The starting design is a 94-residue helical minibinder, modelled against the strands and adjoining loops of its target, UPF0235 protein A3F68_07200 from unclassified Acidobacteriota. Nothing here comes from measurement; every structure and every outcome is a prediction.

Target sequence: MTILVHVQPRAKQTKIVMDSSGGWKLYLTAPPVDGKANEACIHFLAKELHIPRSKVRLISGIKSRKKVFAIDGITDQEFRRLLG

Starting binder sequence: QKSFQDYYTELFIIADKRPPDVKKARELFKKVINQIPTEKERLEFVAYAAKMAGVSLSEAKRKGSSLDGQLVAIIYGDLAEDNPEYAEAYKKNQ

In silico complex, binder last:
């Protein structure tokens, strides 16, 4: 599957929520430094989905607060059930 | 059947290229929006995309007479929030 998330760094805790428009917002405690924010997203998603980090890939938004991840072995329905 | 979020994500991936290629993105945006079955749903998608991007729908309509042109204005407006080179690329191709 692919998923677009709006990333908000420097949050008090790391969490993901679905907003009122049906979009995904990912709060990170990590600073908004390139690389660190991207790695924090990958780590969090892999951990919450119980899959290896290698199955979570950043495919768009390397330098953007909106990021697109490819997630192997997870369906859209499974993603919503686990994280929604 | 793809959701509006799926269509938006596809447009974002298409546009987020370095260097930006606005002409190619617009060609592909046409193909993506033509997958949406009815004109009513295409108009609803453009409104949804403006909301997702935080871009004024009325401004997008002024910038583009066609739905693909409006989507180019919307998606490049979204990308330009964090990366000003996308605003420059959009201007050069208008």
């Amino acid at each position: 599957m692919t998923i677009l998330v709006h990333v908000q760094p420097r949050a008090k805790q790391t969490k993901i929520v679905m907003d009122s428009s049906g979009g995904w917002k990912l709060y990170l405690t990590a600073p908004p430094v390139d690389g660190k924010a991207n790695e924090a997203c990958i780590h969090f998603l892999a951990k919450e989905l119980h899959i290896p980090r290698s199955k979570v890939r950043l495919i768009s938004g390397i330098k953007s607060r909106k990021k697109v991840f490819a997630i192997d072995g997870i369906t859209d329905q499974e993603f919503r059930r686990l994280l929604g | 059947q793809k959701s509006f979020q799926d269509y938006y994500t596809e447009l974002f991936i298409i546009a987020d290229k370095r260097p930006p290629d606005v002409k190619k993105a617009r060609e592909l945006f046409k193909k993506v929006i033509n997958q949406i079955p009815t004109e009513k749903e295409r108009l609803e998608f453009v409104a949804y995309a403006a909301k997702m991007a935080g871009v004024s729908l009325s401004e997008a309509k002024r910038k583009g007479s066609s739905l693909d042109g409006q989507l180019v204005a919307i998606i490049y407006g979204d990308l330009a929030e964090d990366n000003p080179e996308y605003a420059e690329a959009y201007k050069k191709n208008q």

On binder helix 1, Tyr8, Thr9, Phe12 and Ile13 cover a hydrophobic patch formed by target Leu4 and Val68. In the following loop, binder Asp16 hydrogen-bonds to target Ser60 and the backbone of Gly61. Binder Asp78 and Asp82 on helix 5, with Asn83 just beyond, meet a basic stretch of the target running from Lys63 to Lys66. Each trial makes replacements in the best binder so far, called the template.

Q: If I introduce Asp78→Gln and Asn83→Met, does predicted binding go down?

A: No, it holds about steady, and the template is kept. Gln78 trades the aspartate's salt bridge with target Lys66 for a hydrogen bond. Met83 still rests against target Lys63 but gives up the hydrogen bond to its backbone. In this pairing, neither original bond appears essential.

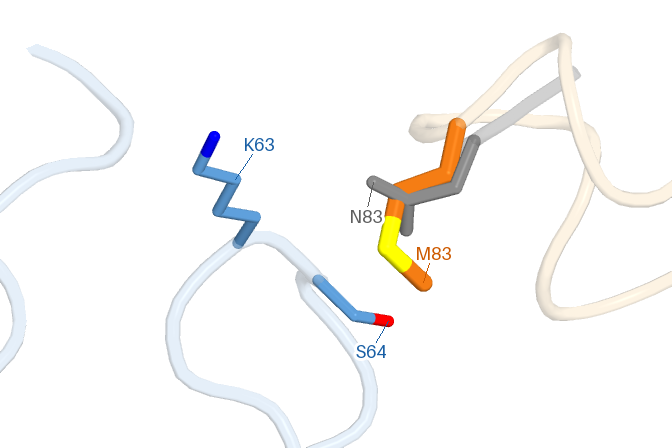
Asn83→Met beside target Lys63 and Ser64, with the old side chain in gray, the new one in orange and target residues in blue. In every panel, a dashed line is a polar contact in that particular model; some don't hold up in repeat predictions, and the text doesn't count them.

Q: If we swap in Asn83→Tyr, is the binder expected to hold the target any differently?

A: Yes, its predicted hold is far weaker. In the loop after helix 5, tyrosine keeps the asparagine's packing and backbone hydrogen bond with target Lys63 and adds the same interactions with Ser64. These contacts do not explain the loss.

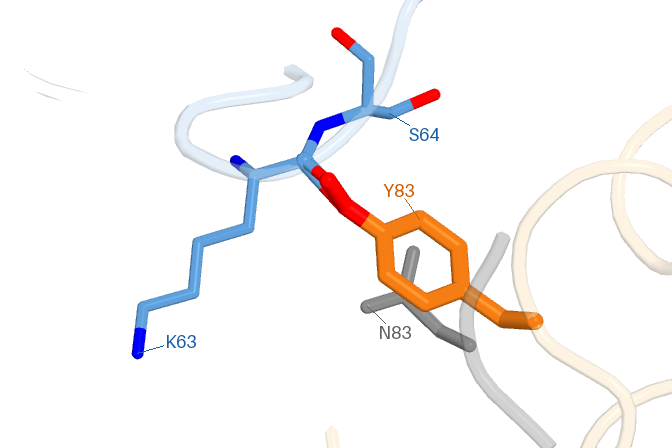
Asn83→Tyr near target Lys63 and Ser64.

Q: Is the Ile13→Phe variant predicted to bind more tightly than the template?

A: No, it is expected to bind far less tightly. Ile13 on helix 1 sits against target Val68, whereas the variant cannot be placed reliably on the target. Both side chains are hydrophobic, so the ring may simply be too bulky.

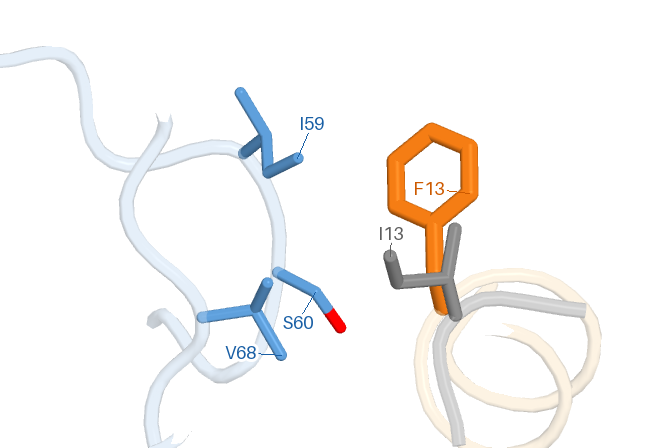
Ile13→Phe with target Ile59, Ser60 and Val68.

Q: Would ordering Phe12→Tyr with Ala53→Tyr give me a better predicted binder than I have now?

A: No, a far worse one by prediction, with no dependable binding position. In the template, Phe12 on helix 1 touches target Leu4, Ser60, Lys66 and Val68, while Ala53 on helix 3 only grazes Lys66. The effect of adding a hydroxyl at one site cannot be separated from that of adding a large ring at the other.

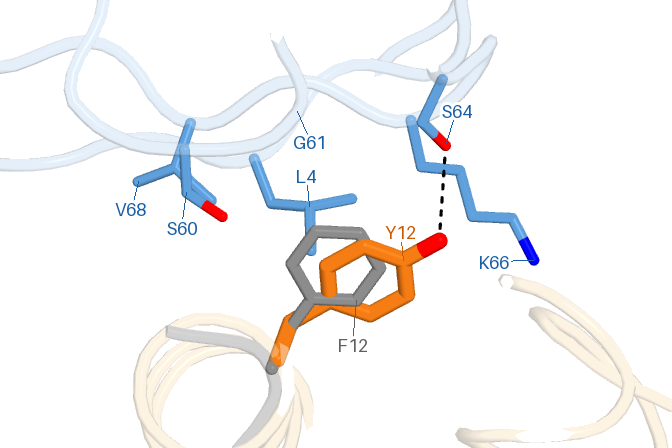
Phe12→Tyr among target Leu4, Ser60, Lys66 and Val68.

Q: Can Thr9→Tyr with Asn83→Thr be regarded as beneficial for modelled engagement of the target?

A: No, the pair is predicted to be highly detrimental. Thr9 on helix 1 nestles against target Leu4 and Val68, and Asn83 bonds to the backbone of target Lys63; the variant's contacts are uncertain. Tyrosine may crowd the patch, although the shorter threonine at position 83 could also contribute.

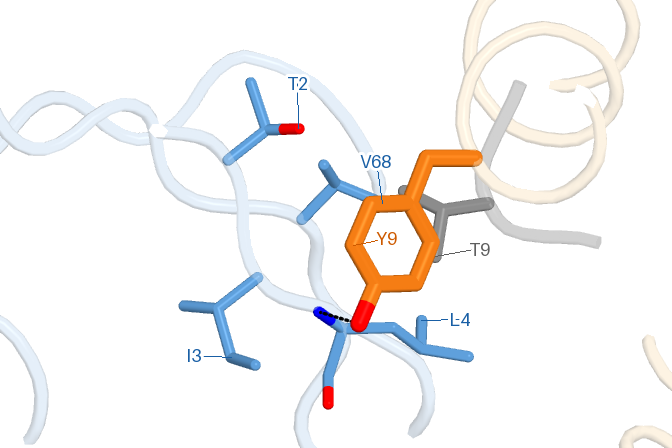
Thr9→Tyr facing target Thr2, Ile3, Leu4 and Val68.

Q: If I introduce Phe12→Ser, does predicted binding go down?

A: Yes, predicted binding drops sharply, and no convincing complex forms. Small, polar serine probably cannot fill the space that the phenylalanine ring occupies between target Leu4, Lys66 and Val68.

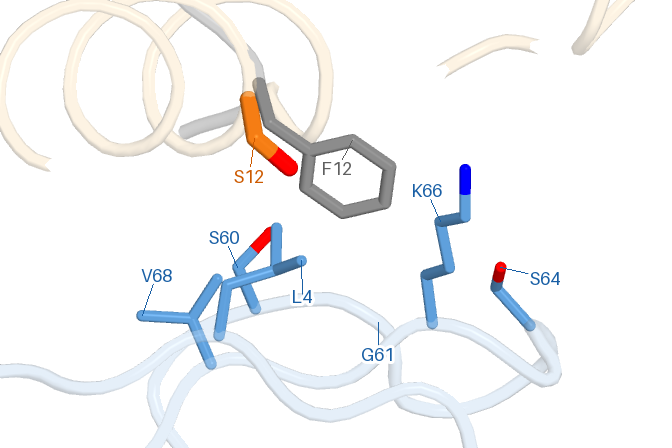
Phe12→Ser laid onto the earlier design's pose, with target Leu4, Ser60, Lys66 and Val68.

Q: If we swap in Asp78→Gln and Asp82→Ile, does the modelled hold change?

A: Yes, the binder is predicted to lose much of its hold, and its placement becomes unclear. These helix 5 aspartates form salt bridges with target Lys66 and Arg65, respectively. Because Gln78 is tolerated alongside Met83, suspicion falls on Ile82, whose side chain can neither pair with target Arg65 nor hydrogen-bond to Ser64.

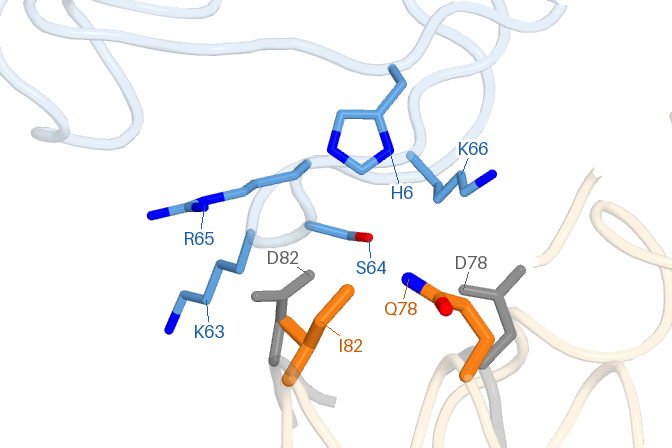
Asp82→Ile and Asp78→Gln near target Lys63, Ser64, Arg65 and Lys66.

Q: Is the variant with Tyr8→Leu and Asp78→Leu expected to bind more tightly than the template?

A: No, its computed binding is far weaker, with no trustworthy arrangement on the target. It removes both a helix 1 ring that lies against target Leu4 and a charged partner for target Lys66. Either loss could be responsible.

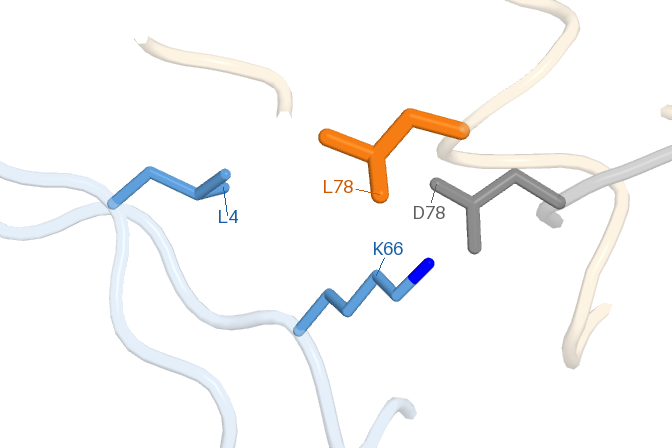
Asp78→Leu with target Leu4 and Lys66.

Q: Would ordering Ile13→Val give me a better predicted binder?

A: No, the prediction is for a roughly equivalent one, so the template keeps isoleucine. Valine is one carbon smaller and still reaches target Val68. Taken with the phenylalanine trial, this suggests that position 13 suits a compact, branched side chain.

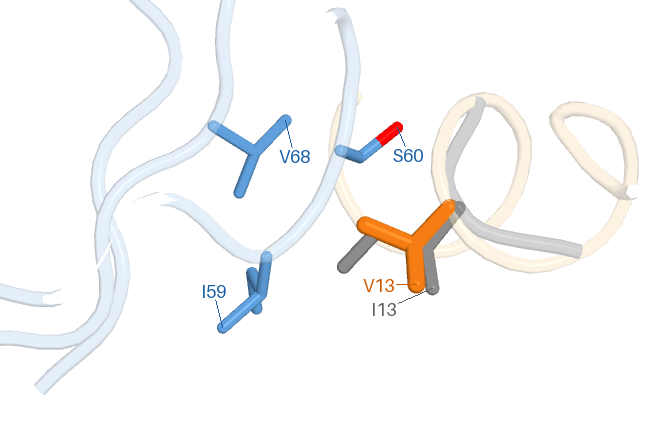
Ile13→Val beside target Ile59, Ser60 and Val68.

Q: Can Tyr48→Arg with Asp82→Thr be regarded as beneficial for predicted engagement?

A: No, it is strongly detrimental in the model. Position 48 on helix 3 only brushes target Ser21 with either side chain. Thr82 bonds to the backbone of target Lys63 but loses the aspartate's contacts with Ser64 and Arg65, including the salt bridge. This again points toward Asp82 without isolating it.

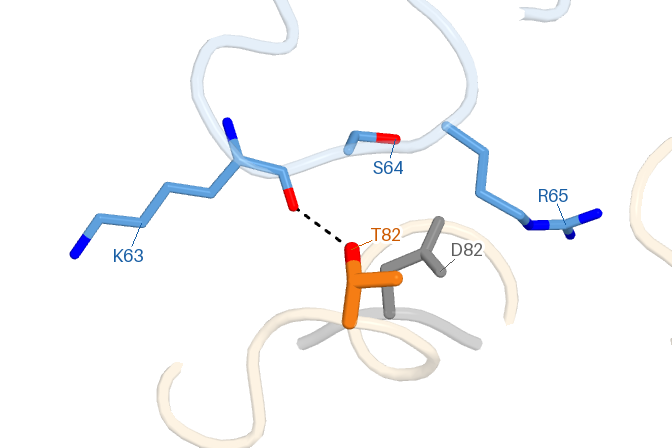
Asp82→Thr near target Lys63, Ser64 and Arg65.

Q: If I introduce Asp78→Phe, does computed binding go down?

A: Yes, computed binding falls steeply. The ring lies against target Lys66 but cannot form the salt bridge, which binder Glu81 picks up. Binder Met52 also loses its backbone hydrogen bond to that lysine. Given the first trial's result with glutamine, bulk or lost polarity is a likelier cause than lost charge alone.

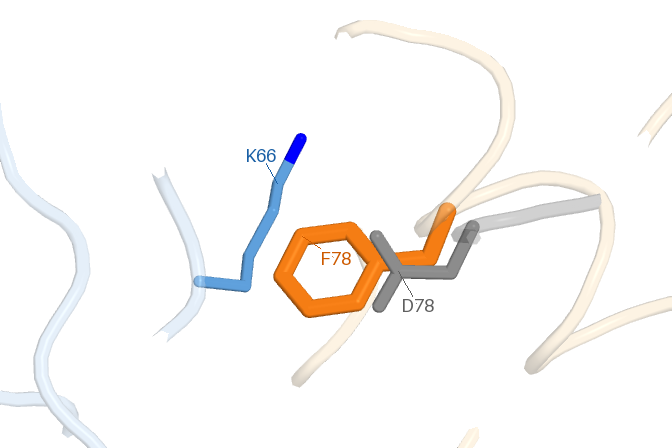
Asp78→Phe beside target Lys66.

Q: If we swap in Phe12→Tyr and Met52→Tyr, is the binder expected to hold on any differently?

A: Yes, it is predicted to hold on better, and this variant becomes the template. Tyr12 stays against target Leu4 and Lys66 and adds a hydrogen bond to the lysine's backbone. On helix 3, where Met52 offers a backbone hydrogen bond, Tyr52 presses against the same two target residues. Elsewhere, binder Gln5 meets target Gly23, and binder Tyr48 bonds to the backbone of target Ser21.

Fuller coverage of the patch and the new bonds may both help, so neither replacement gets sole credit. The result also makes Tyr53 the likelier problem in the earlier pairing with Tyr12.

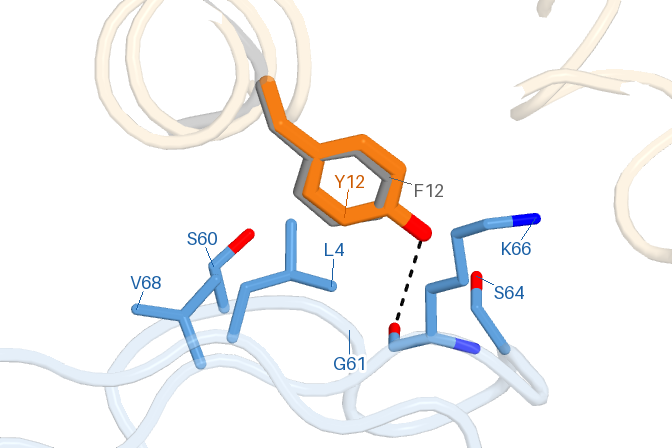
Phe12→Tyr with target Leu4, Ser60, Lys66 and Val68.

Q: Is the variant with Arg42→Lys and Tyr52→Phe predicted to bind more tightly than this template?

A: No, it is modelled as binding far less tightly. Position 42 on helix 3 has no lasting target contact either way. Phe52 still touches target Leu4 and Lys66, but the new contacts of binder Gln5 and Tyr48 disappear. The tyrosine hydroxyl may help seat the binder, though an indirect effect of Lys42 remains possible.

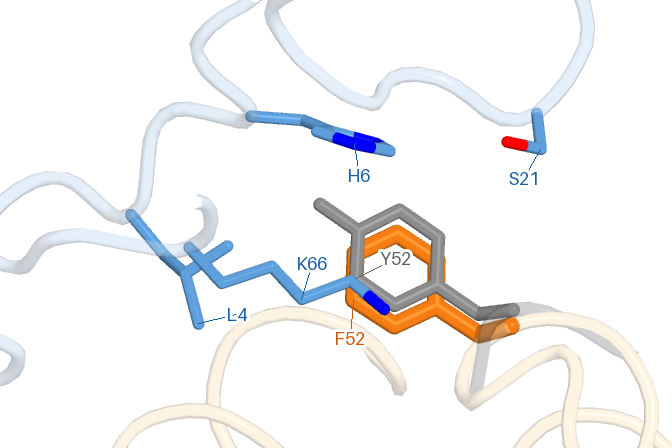
Tyr52→Phe among target Leu4, His6, Ser21 and Lys66.

Q: Would ordering Glu81→Ser with Asn83→Asp give me a better predicted binder?

A: No, a worse one is expected. Ser81 on helix 5 gives up the glutamate's salt bridge with target Arg65. In this template Asn83 rests on target Lys63 and hydrogen-bonds to Ser64, whereas Asp83 hardly reaches Lys63 despite their opposite charges. Either replacement could account for the decline.

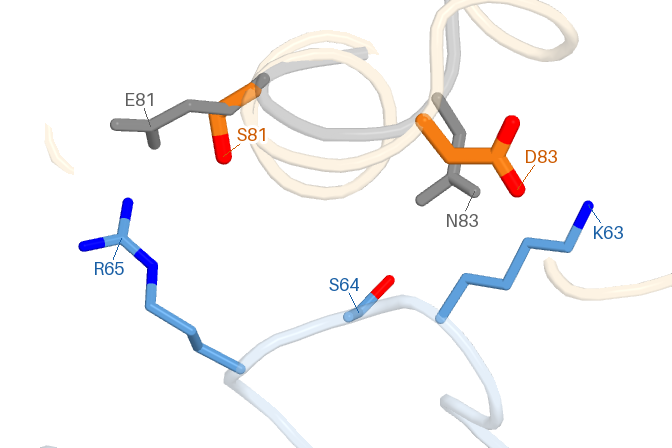
Asn83→Asp and Glu81→Ser near target Lys63, Ser64 and Arg65.

Q: Can Asp16→Tyr with Tyr52→Glu be regarded as beneficial for modelled engagement?

A: No, it is predicted to be very detrimental. In the binder loop, Tyr16 exchanges hydrogen bonds with target Ser60 and Gly61 for broad packing and bonds to Ser64 and the Lys66 backbone. Glu52 bonds to target Ser21, but leaves Leu4 and Lys66 and brings a negative charge near target Asp19. Repulsion, lost ring packing or the altered loop bonds may outweigh the added contacts.

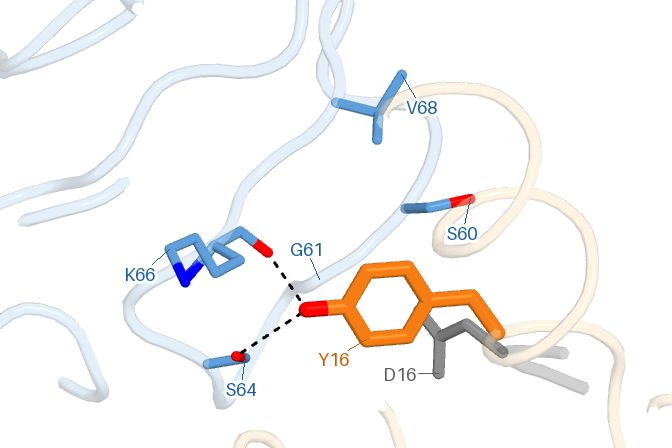
Asp16→Tyr with target Ser60, Gly61, Ser64, Lys66 and Val68.

Q: If I introduce Arg18→Ser and Ala53→Glu, does predicted binding go down?

A: Yes, the predicted drop is large, and the binder finds no well-defined position. Removing the loop's Arg18 from beside target Lys63 should ease repulsion, and Glu53 might pair with target Lys66, so charge alone does not explain it. Position 53 may have little room, although it is never changed alone.

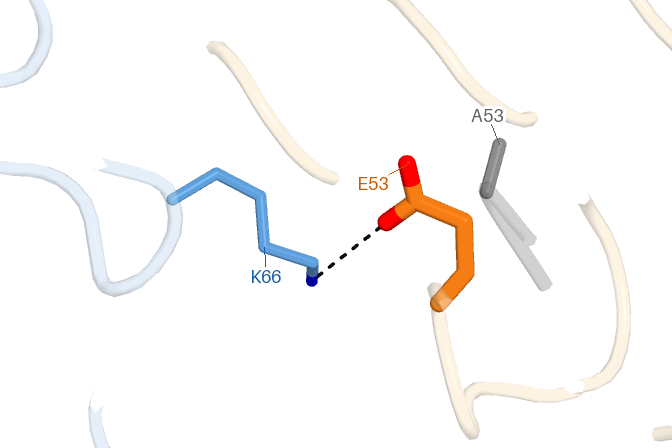
Ala53→Glu beside target Lys66.

Q: If we swap in Glu81→Lys, does the modelled hold change?

A: Yes, the predicted hold improves, and this variant becomes the template. Glu81 forms a salt bridge with target Arg65, which Lys81 only skims. Binder Asp82 regains its packing against target Ser64, but that also happens in the poorer Ser81 and Asp83 variant, so the contacts leave the gain unexplained.

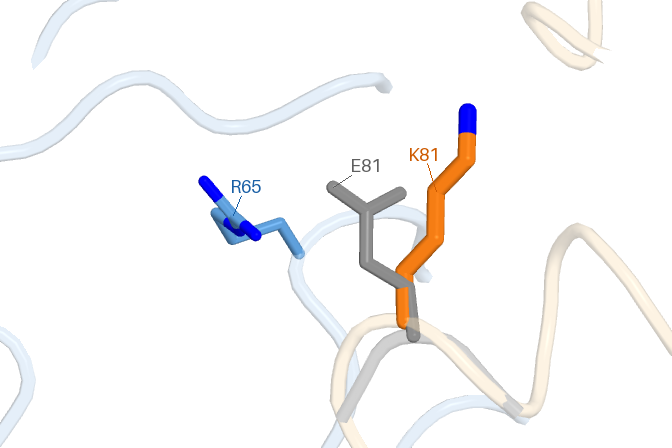
Glu81→Lys beside target Arg65.

The best design overall carries Phe12→Tyr, Met52→Tyr and Glu81→Lys. It is predicted to bind far better than the starting design, with a confidently modelled interface.

Final binder sequence: QKSFQDYYTELYIIADKRPPDVKKARELFKKVINQIPTEKERLEFVAYAAKYAGVSLSEAKRKGSSLDGQLVAIIYGDLAKDNPEYAEAYKKNQ

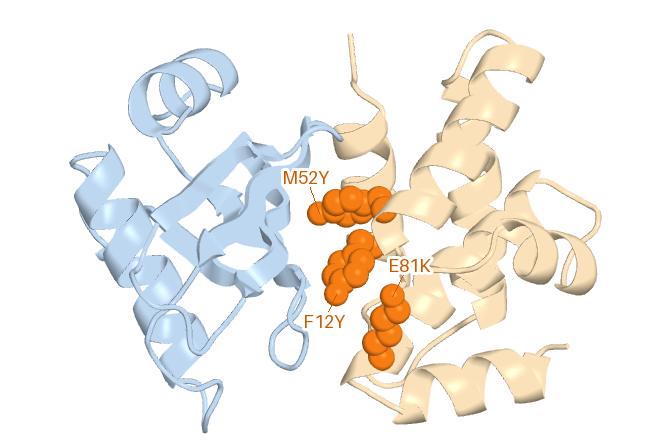
The whole final complex, with the target in pale blue, the binder in pale orange and side chains that differ from the start as orange spheres.

The predictions favor a binder that covers target Leu4, Val68 and the long side chain of Lys66 with closely fitted residues. That means Tyr8 and Thr9 retained, tyrosines together at binder positions 12 and 52, and isoleucine or valine at 13. Around this patch they favor polar partners: binder Asp16 for target Ser60 and Gly61, Asp78 or perhaps glutamine for target Lys66, Asp82 for target Arg65, and Asn83 for target Lys63 and Ser64. Several of these preferences rest on paired replacements and are therefore tentative.

The predictions disfavor shrinking binder position 12 to serine, placing aromatic rings at 13, 78 or 83, and probably enlarging Ala53. They also caution against matching every basic target residue with more acid, since binder position 81 fares better as lysine than as a salt-bridging glutamate.